The starting design was a 63-residue minibinder with two helices lying against the elongation factor P-like protein of Photobacterium profundum. All structures and effects on binding described here are estimates from computer prediction, and none was measured.

Target sequence: MPKASEIKKFAAIEHNGKVFLVKDIKKLTPSGRAGASLYRMRLYDVATGSKTDESFKADEMITLADFRRHPVMFSYIDGEEYVFMDSEDYTPYNFNKDSIVEELLFITEDTQGLQVLTVDDLPVAIELPATVDMVISETDPSIKGASASARTKPAIMSTGLSVQVPEYIASGEKIKINTAEQKFMSRADSK

Starting design: SKEREELKKEFIEKRKDFMFFVPKAVKLFDADPSISPEDRERFMAAARGMMRIFARIKKILWR

Predicted starting complex, target first:
């Protein structure tokens, strides 16, 4: 078990029964000779995505967690369980649908760049890629020559995801979507 | 050991084959009304059991 002074940026730690990714570390040297150095860590809760700051004394013992990212692809549904398969070693990872509701809006059988986060080999989260390419299931008919217009219209994906798109976009087009903002970025180059 | 590394490779290959066919079987069951819900559940229970066995074998081989 390392001391807080030995923790590196991007380590995974266990604290208060939760696992955190250390995003940043700042050494705080108190004024006065009697004060001990503190290590302020910006922590990212790997299960919830919440960010918090915690301070530790330099000699405080810290529990490391075995945190890993695994490239995966969606495989199948078993009742309310979604099964993903590790792209490299074919390990299956199960998630209850209620634990990944928001992520499922962006996931189809064709979605690339998905990762499963594990702690001690147990799956704890799905990480979406920064962008996904998705095909529009339904939107209003395209308006040719509308590229100068600031107006947008809703486009619905097969997953139920709704994004606003320019009026020149048609049903059936493949588009690139920013997953964090849930926003249309561009047409996707489809061949 | 050489034998252990060969077993790891064979394990990964067999797990790949199994995981490749599970989603295909699910699609066939969903598309075929002659397959009873009981038979579908029997398959799914067996698949879940095999995944538990895979996890245990992995712990043994990667000790």
């Amino acid at each position: 078990m390392p001391k807080a002074s030995e923790i590196k940026k991007f380590a995974a730690i266990e604290h208060n029964g939760k696992v955190f990714l250390v995003k940043d570390i700042k050494k705080l040297t108190p004024s006065g000779r009697a004060g001990a150095s503190l290590y302020r860590m910006r922590l990212y809760d790997v299960a919830t995505g919440s960010k918090t700051d915690e301070s530790f004394k330099a000699d405080e013992m810290i529990t490391l967690a075995d945190f890993r990212r695994h490239p995966v692809m969606f495989s199948y549904i078993d009742g309310e369980e979604y099964v993903f398969m590790d792209s490299e070693d074919y390990t299956p990872y199960n998630f209850n649908k209620d634990s990944i509701v928001e992520e499922l809006l962006f996931i189809t059988e064709d979605t690339q760049g998905l990762q499963v986060l594990t702690v001690d080999d147990l799956p704890v989260a799905i990480e979406l890629p920064a962008t996904v390419d998705m095909v529009i299931s339904e939107t209003d008919p395209s308006i040719k020559g509308a590229s100068a217009s600031a107006r947008t219209k809703p486009a619905i994906m097969s997953t139920g995801l709704s994004v606003q798109v320019p009026e020149y976009i048609a049903s059936g087009e493949k588009i690139k979507i920013n997953t964090a903002e849930q926003k249309f970025m561009s047409r996707a180059d489809s061949k | 050991s050489k034998e252990r590394e060969e077993l790891k490779k064979e394990f990964i290959e067999k797990r790949k084959d199994f995981m490749f066919f599970v989603p295909k079987a699910v699609k066939l069951f969903d598309a075929d009304p002659s397959i009873s819900p009981e038979d579908r559940e029997r398959f799914m229970a067996a698949a879940r059991g095999m995944m538990r066995i895979f996890a245990r074998i992995k712990k043994i081989l990667w000790r």

The binder covered a patch of strands and adjoining loops. On its first helix, R15 made a salt bridge and a backbone hydrogen bond with target D89, and both touched and hydrogen-bonded to target T91. Binder K16 lay against target Y90, binder M19 against target M85 and P92, and binder V22 and P23 against target Y76, while binder K27 paired with target E109. From the second helix, M44 reached target Y76 and D78, R48 paired with target D78, and M51 rested on target P92.

Each candidate carried substitutions in the template, the best binder up to that point, and was compared with it.

The first candidate combined R15N and M44W, replacing the arginine at target D89 and T91 and the methionine at target Y76 and D78. It was far inferior by the score and had no reliable placement on the target. Asparagine is short and uncharged, and tryptophan may have been too bulky, but their effects could not be separated.

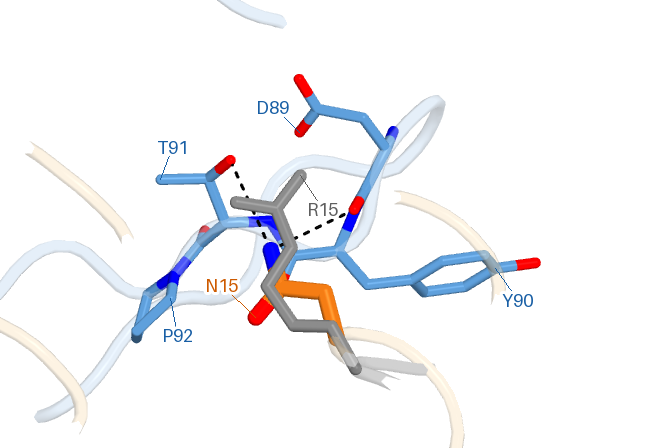
R15N near target D89, Y90, T91 and P92, with the old side chain in gray, the new one in orange and target residues in blue. These views use one predicted model apiece and draw its polar contacts as dashes; the description keeps to bonds found in a majority of the models.

K16E reversed the charge of the lysine lying against target Y90. This was predicted to impair binding severely, and no convincing complex emerged. Target Y90 follows the acidic E88 and D89, so a glutamate here may have been repelled.

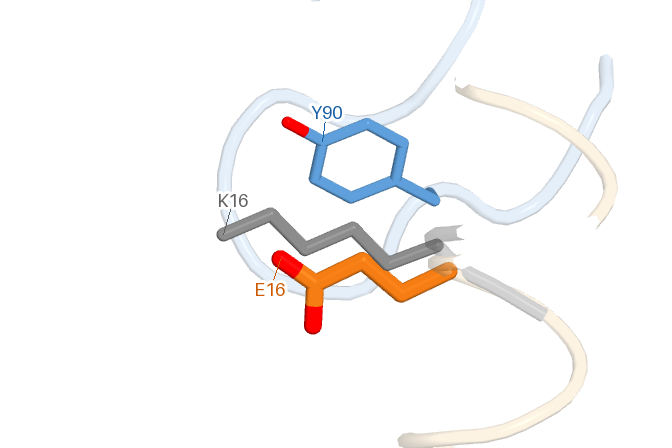
K16E beside target Y90.

I12F enlarged a residue that only grazed target D89, and the accompanying R15E replaced the arginine bonded to target D89 and T91. The pair was far inferior by the score, with no dependable pose. An acid facing the aspartate is a plausible cause, although the phenylalanine may have contributed.

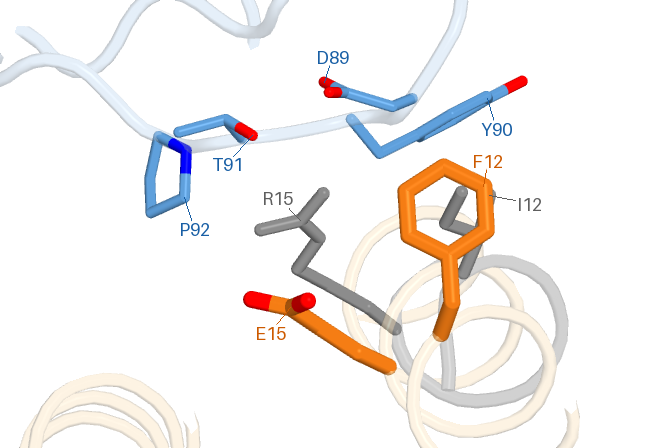
I12F and R15E near target D89, Y90, T91 and P92.

K16R exchanged the lysine on target Y90 for another long, positive side chain. Predicted binding was essentially unchanged. The arginine also lay against the tyrosine, suggesting that either basic residue could serve.

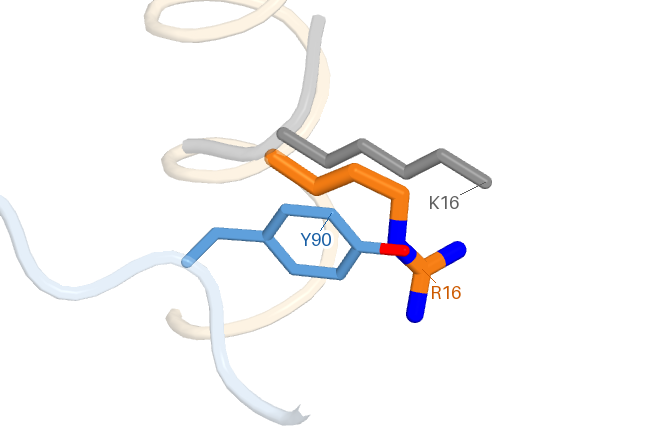
K16R beside target Y90.

R15I put a branched hydrocarbon in place of the arginine bonded to target D89 and T91. The candidate was inferior by the score. Isoleucine settled against target Y90, while binder K58 took up a salt bridge with target D89 and a hydrogen bond to target T91, and binder M51 reached target Y76. These contacts apparently fell short of replacing the arginine's.

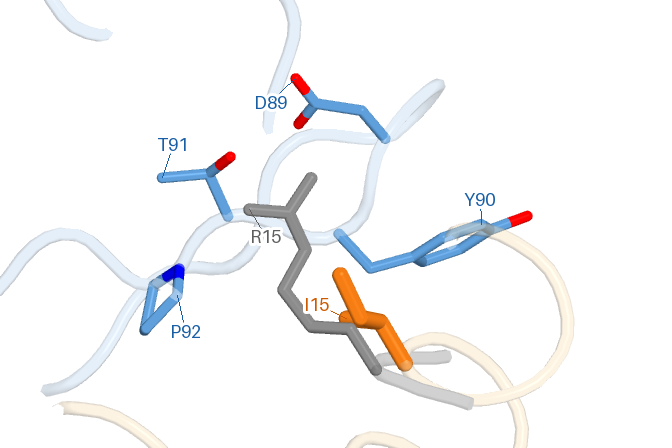
R15I near target D89, Y90, T91 and P92.

M51N shortened the second-helix residue resting on target P92 and made it polar. It was predicted to improve binding and became the template. Asparagine kept the proline contact, and binder K58 gained a salt bridge to target D89. The smaller side chain may have let the helix settle more favorably.

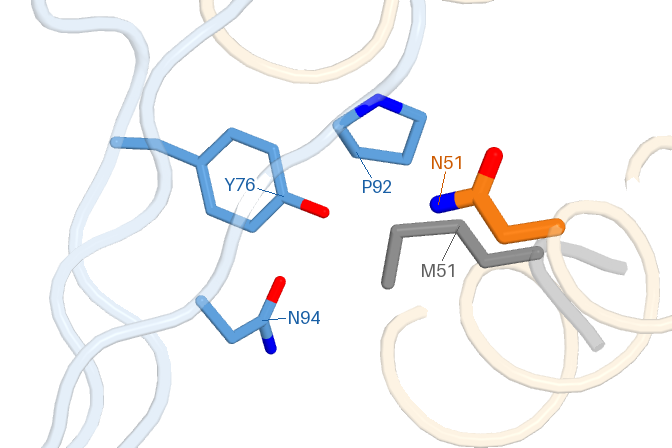
M51N with target Y76, P92 and N94.

V26F and R48K came together, altering a valine that now touched target Y76 and the arginine that lay against and paired with target D78. The combination was inferior by the score. Phenylalanine still touched the tyrosine, and the backbone of binder M19 gained a hydrogen bond to target S75. Lysine kept the salt bridge but lost the packing, a possible cost, though either substitution could have been responsible.

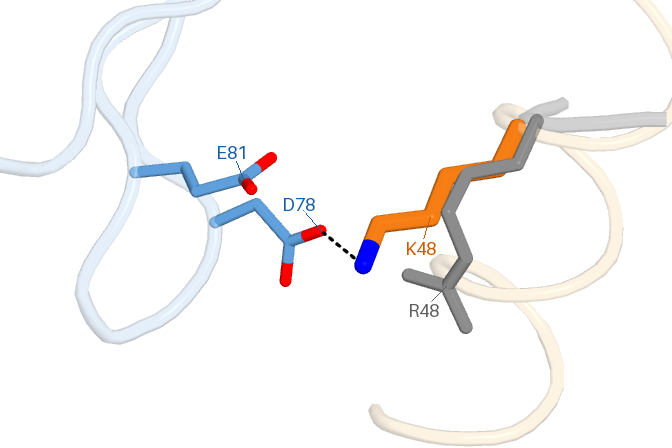
R48K with target D78 and E81.

K24R changed a first-helix lysine that had no lasting contact with the target. The candidate proved superior by the score and was carried forward, joining M51N in the template. The arginine made no lasting contact either, so the contacts did not explain the gain.

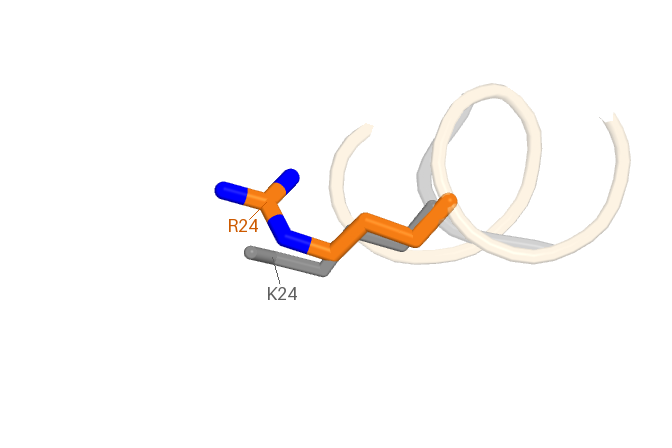
K24R, with no target residue close enough to draw.

R48F put an aromatic ring in place of the arginine paired with target D78. A large loss of binding was predicted, and the binder's position became uncertain. Phenylalanine cannot form a salt bridge and probably left the aspartate without a suitable partner.

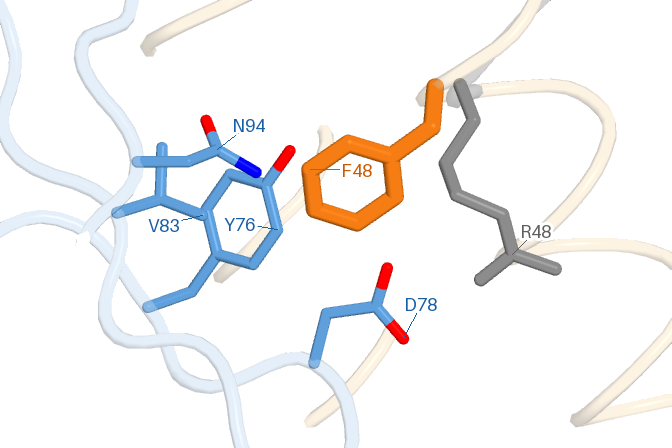
R48F, overlaid on the earlier design's pose, with target Y76, D78, V83 and N94.

R15H replaced the arginine that bonded to target D89 and T91 and by now also leaned on target Y90. By the score it was far inferior, and it lacked a credible pose. Histidine is shorter and mostly neutral, so it probably could not reproduce those interactions.

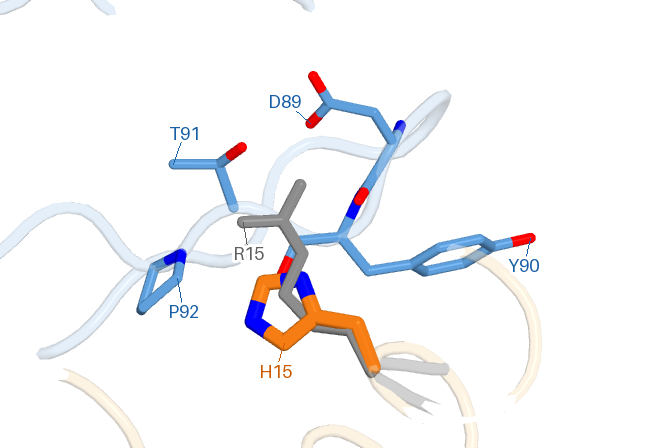
R15H, overlaid on the earlier design's pose, with target D89, Y90, T91 and P92.

M19K introduced a charge where methionine lay against target M85 and P92. It was predicted to impair binding greatly, with no trustworthy arrangement of the two proteins. Burying a lysine in this nonpolar patch would likely cost it water without supplying a countercharge.

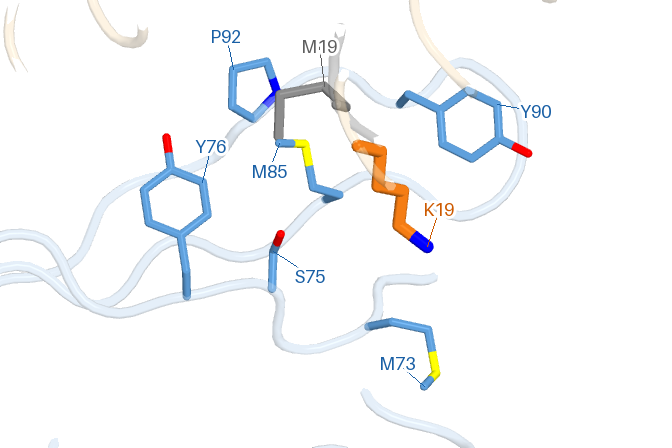
M19K with target M73, S75, Y76, M85, Y90 and P92.

K16R and R48F were then combined, changing the binder's contacts with target Y90 and D78. This candidate was far inferior by the score and could not be placed reliably. K16R had been neutral earlier, whereas R48F alone had been as damaging, which pointed to the lost arginine.

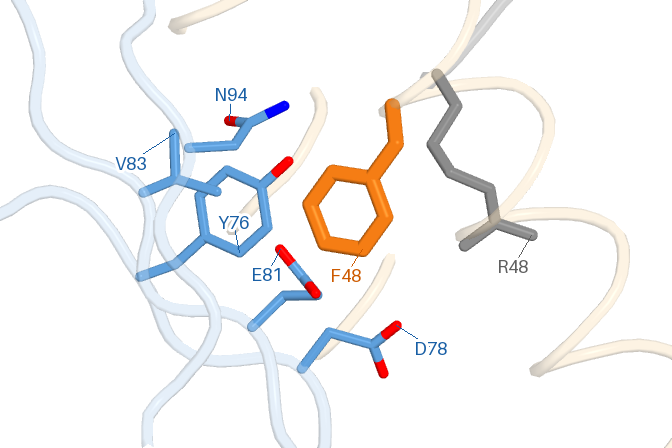
R48F with target Y76, D78, E81, V83 and N94.

E38A removed a second-helix glutamate that had no persistent target contact. The score was about level, and the template stayed as it was. Alanine also stayed clear of the target. Elsewhere, binder F20 met target M85 and Y90 and the binder M19 backbone bonded to target S75, while binder V26 left target Y76, shifts that brought no evident net benefit.

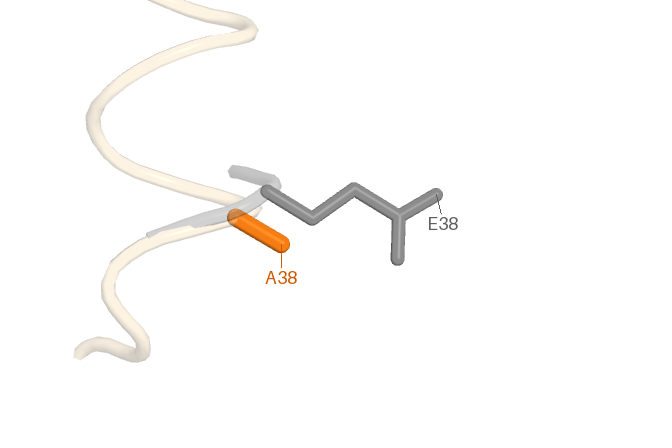
E38A, with no target residue close enough to draw.

R48K, this time alone, replaced the arginine paired with target D78. It was predicted to impair binding. The salt bridge survived, but binder V26 lost touch with target Y76. Charge alone therefore seemed insufficient, and arginine's longer reach and broad, flat end may have held the helices in a better position.

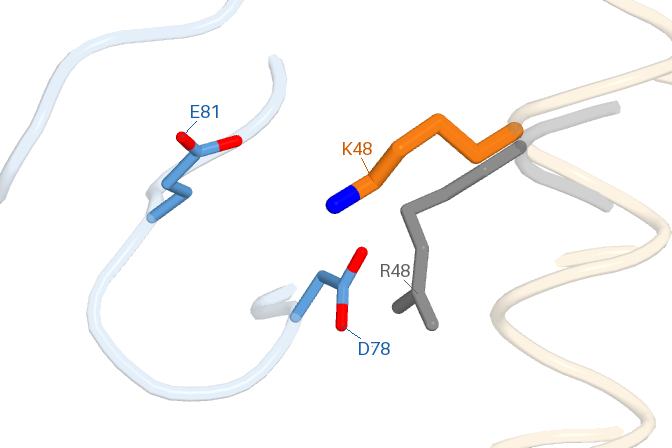
R48K with target D78 and E81.

V22I added a carbon to a valine lying against target Y76. It made little difference to the score and was not kept. Isoleucine maintained the contact while binder V26 lost its own, so the added bulk may simply have redistributed packing around the ring.

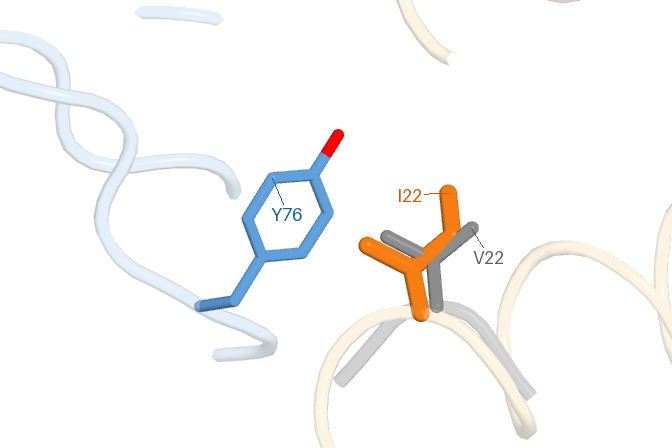
V22I beside target Y76.

P23A replaced the first-helix proline touching target Y76, together with E38A at the glutamate away from the interface. The pair was superior by the score and became the template. Alanine 23 still touched the tyrosine and binder F20 met target M85, although binder R15 lost its salt bridge and hydrogen bond to target D89. Since E38A alone had been neutral, P23A probably drove the gain, alone or with its partner. Alanine restores a backbone hydrogen-bond donor that proline lacks, which may have steadied the helix.

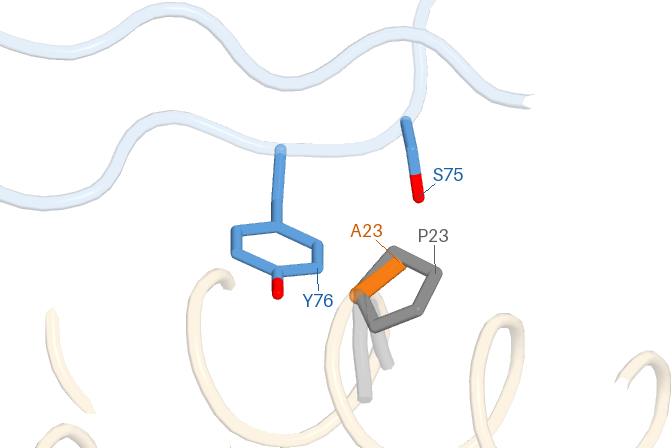
P23A with target S75 and Y76.

R15V and K58H altered both the arginine on target Y90 and T91 and the lysine paired with target D89. Predicted binding fell sharply, and no well-defined pose remained. Two positive charges had been removed beside an acidic loop, a likely reason, though each substitution's share was unresolved.

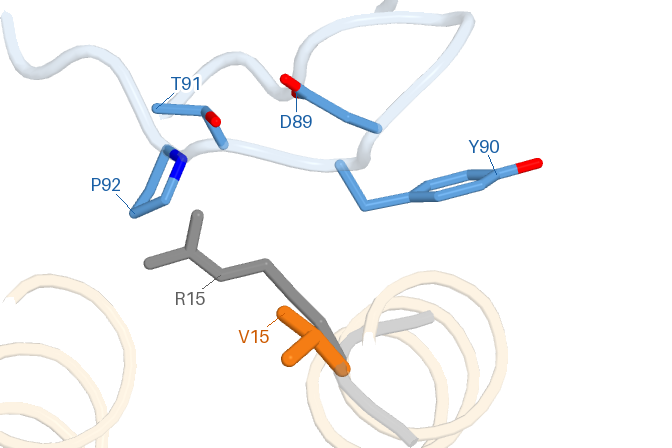
R15V, overlaid on the earlier design's pose, with target D89, Y90, T91 and P92.

K16R was applied to this template too, at the lysine against target Y90. Again the score barely moved. Arginine preserved the contact, consistent with the two basic residues being interchangeable here.

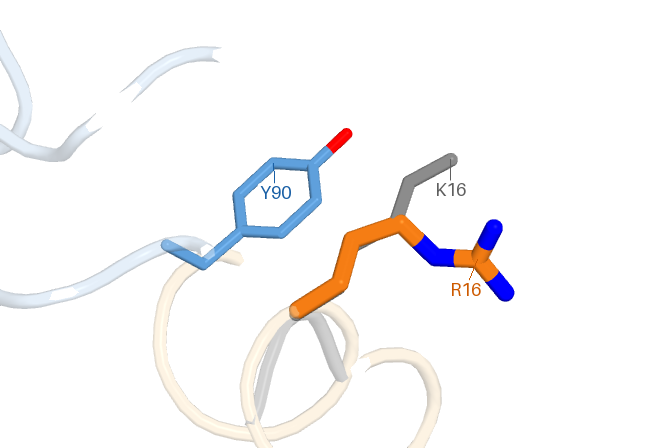
K16R beside target Y90.

The best design overall carried P23A, K24R, E38A and M51N. It was far superior to the start by the score, and its interface was predicted with confidence. In that model, binder N51 also hydrogen-bonded to target Y76, and binder I12 and F20 both lay against target Y90.

Final design: SKEREELKKEFIEKRKDFMFFVARAVKLFDADPSISPADRERFMAAARGMNRIFARIKKILWR

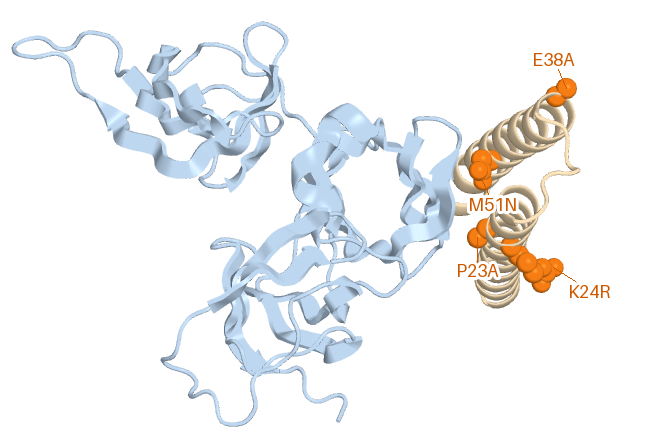
The final complex, with the target in pale blue, the binder in pale orange and side chains that differ from the start as orange spheres.

Overall, the predictions favored a nonpolar center flanked by positive charges. In the center, binder M19 and F20 covered target M85, with M19 also on target P92, and binder V22, A23, V26 and M44 surrounded target Y76. Valine or isoleucine served at binder position 22, alanine appeared preferable to proline at 23, and asparagine was preferred to methionine at 51.

Around that center, the predictions favored arginine at binder position 15 for target Y90 and T91, arginine at 48 for target D78, and lysine or arginine at 16 for target Y90. Binder K27 and K58 paired with target E109 and D89, though neither was changed alone, and arginine at 24 was favored for reasons that remained unclear. The changes to avoid, as modelled, were an acid at binder position 16, a lysine in the nonpolar patch at 19, and replacing the arginine at 15 or 48, where even lysine at 48 fell short.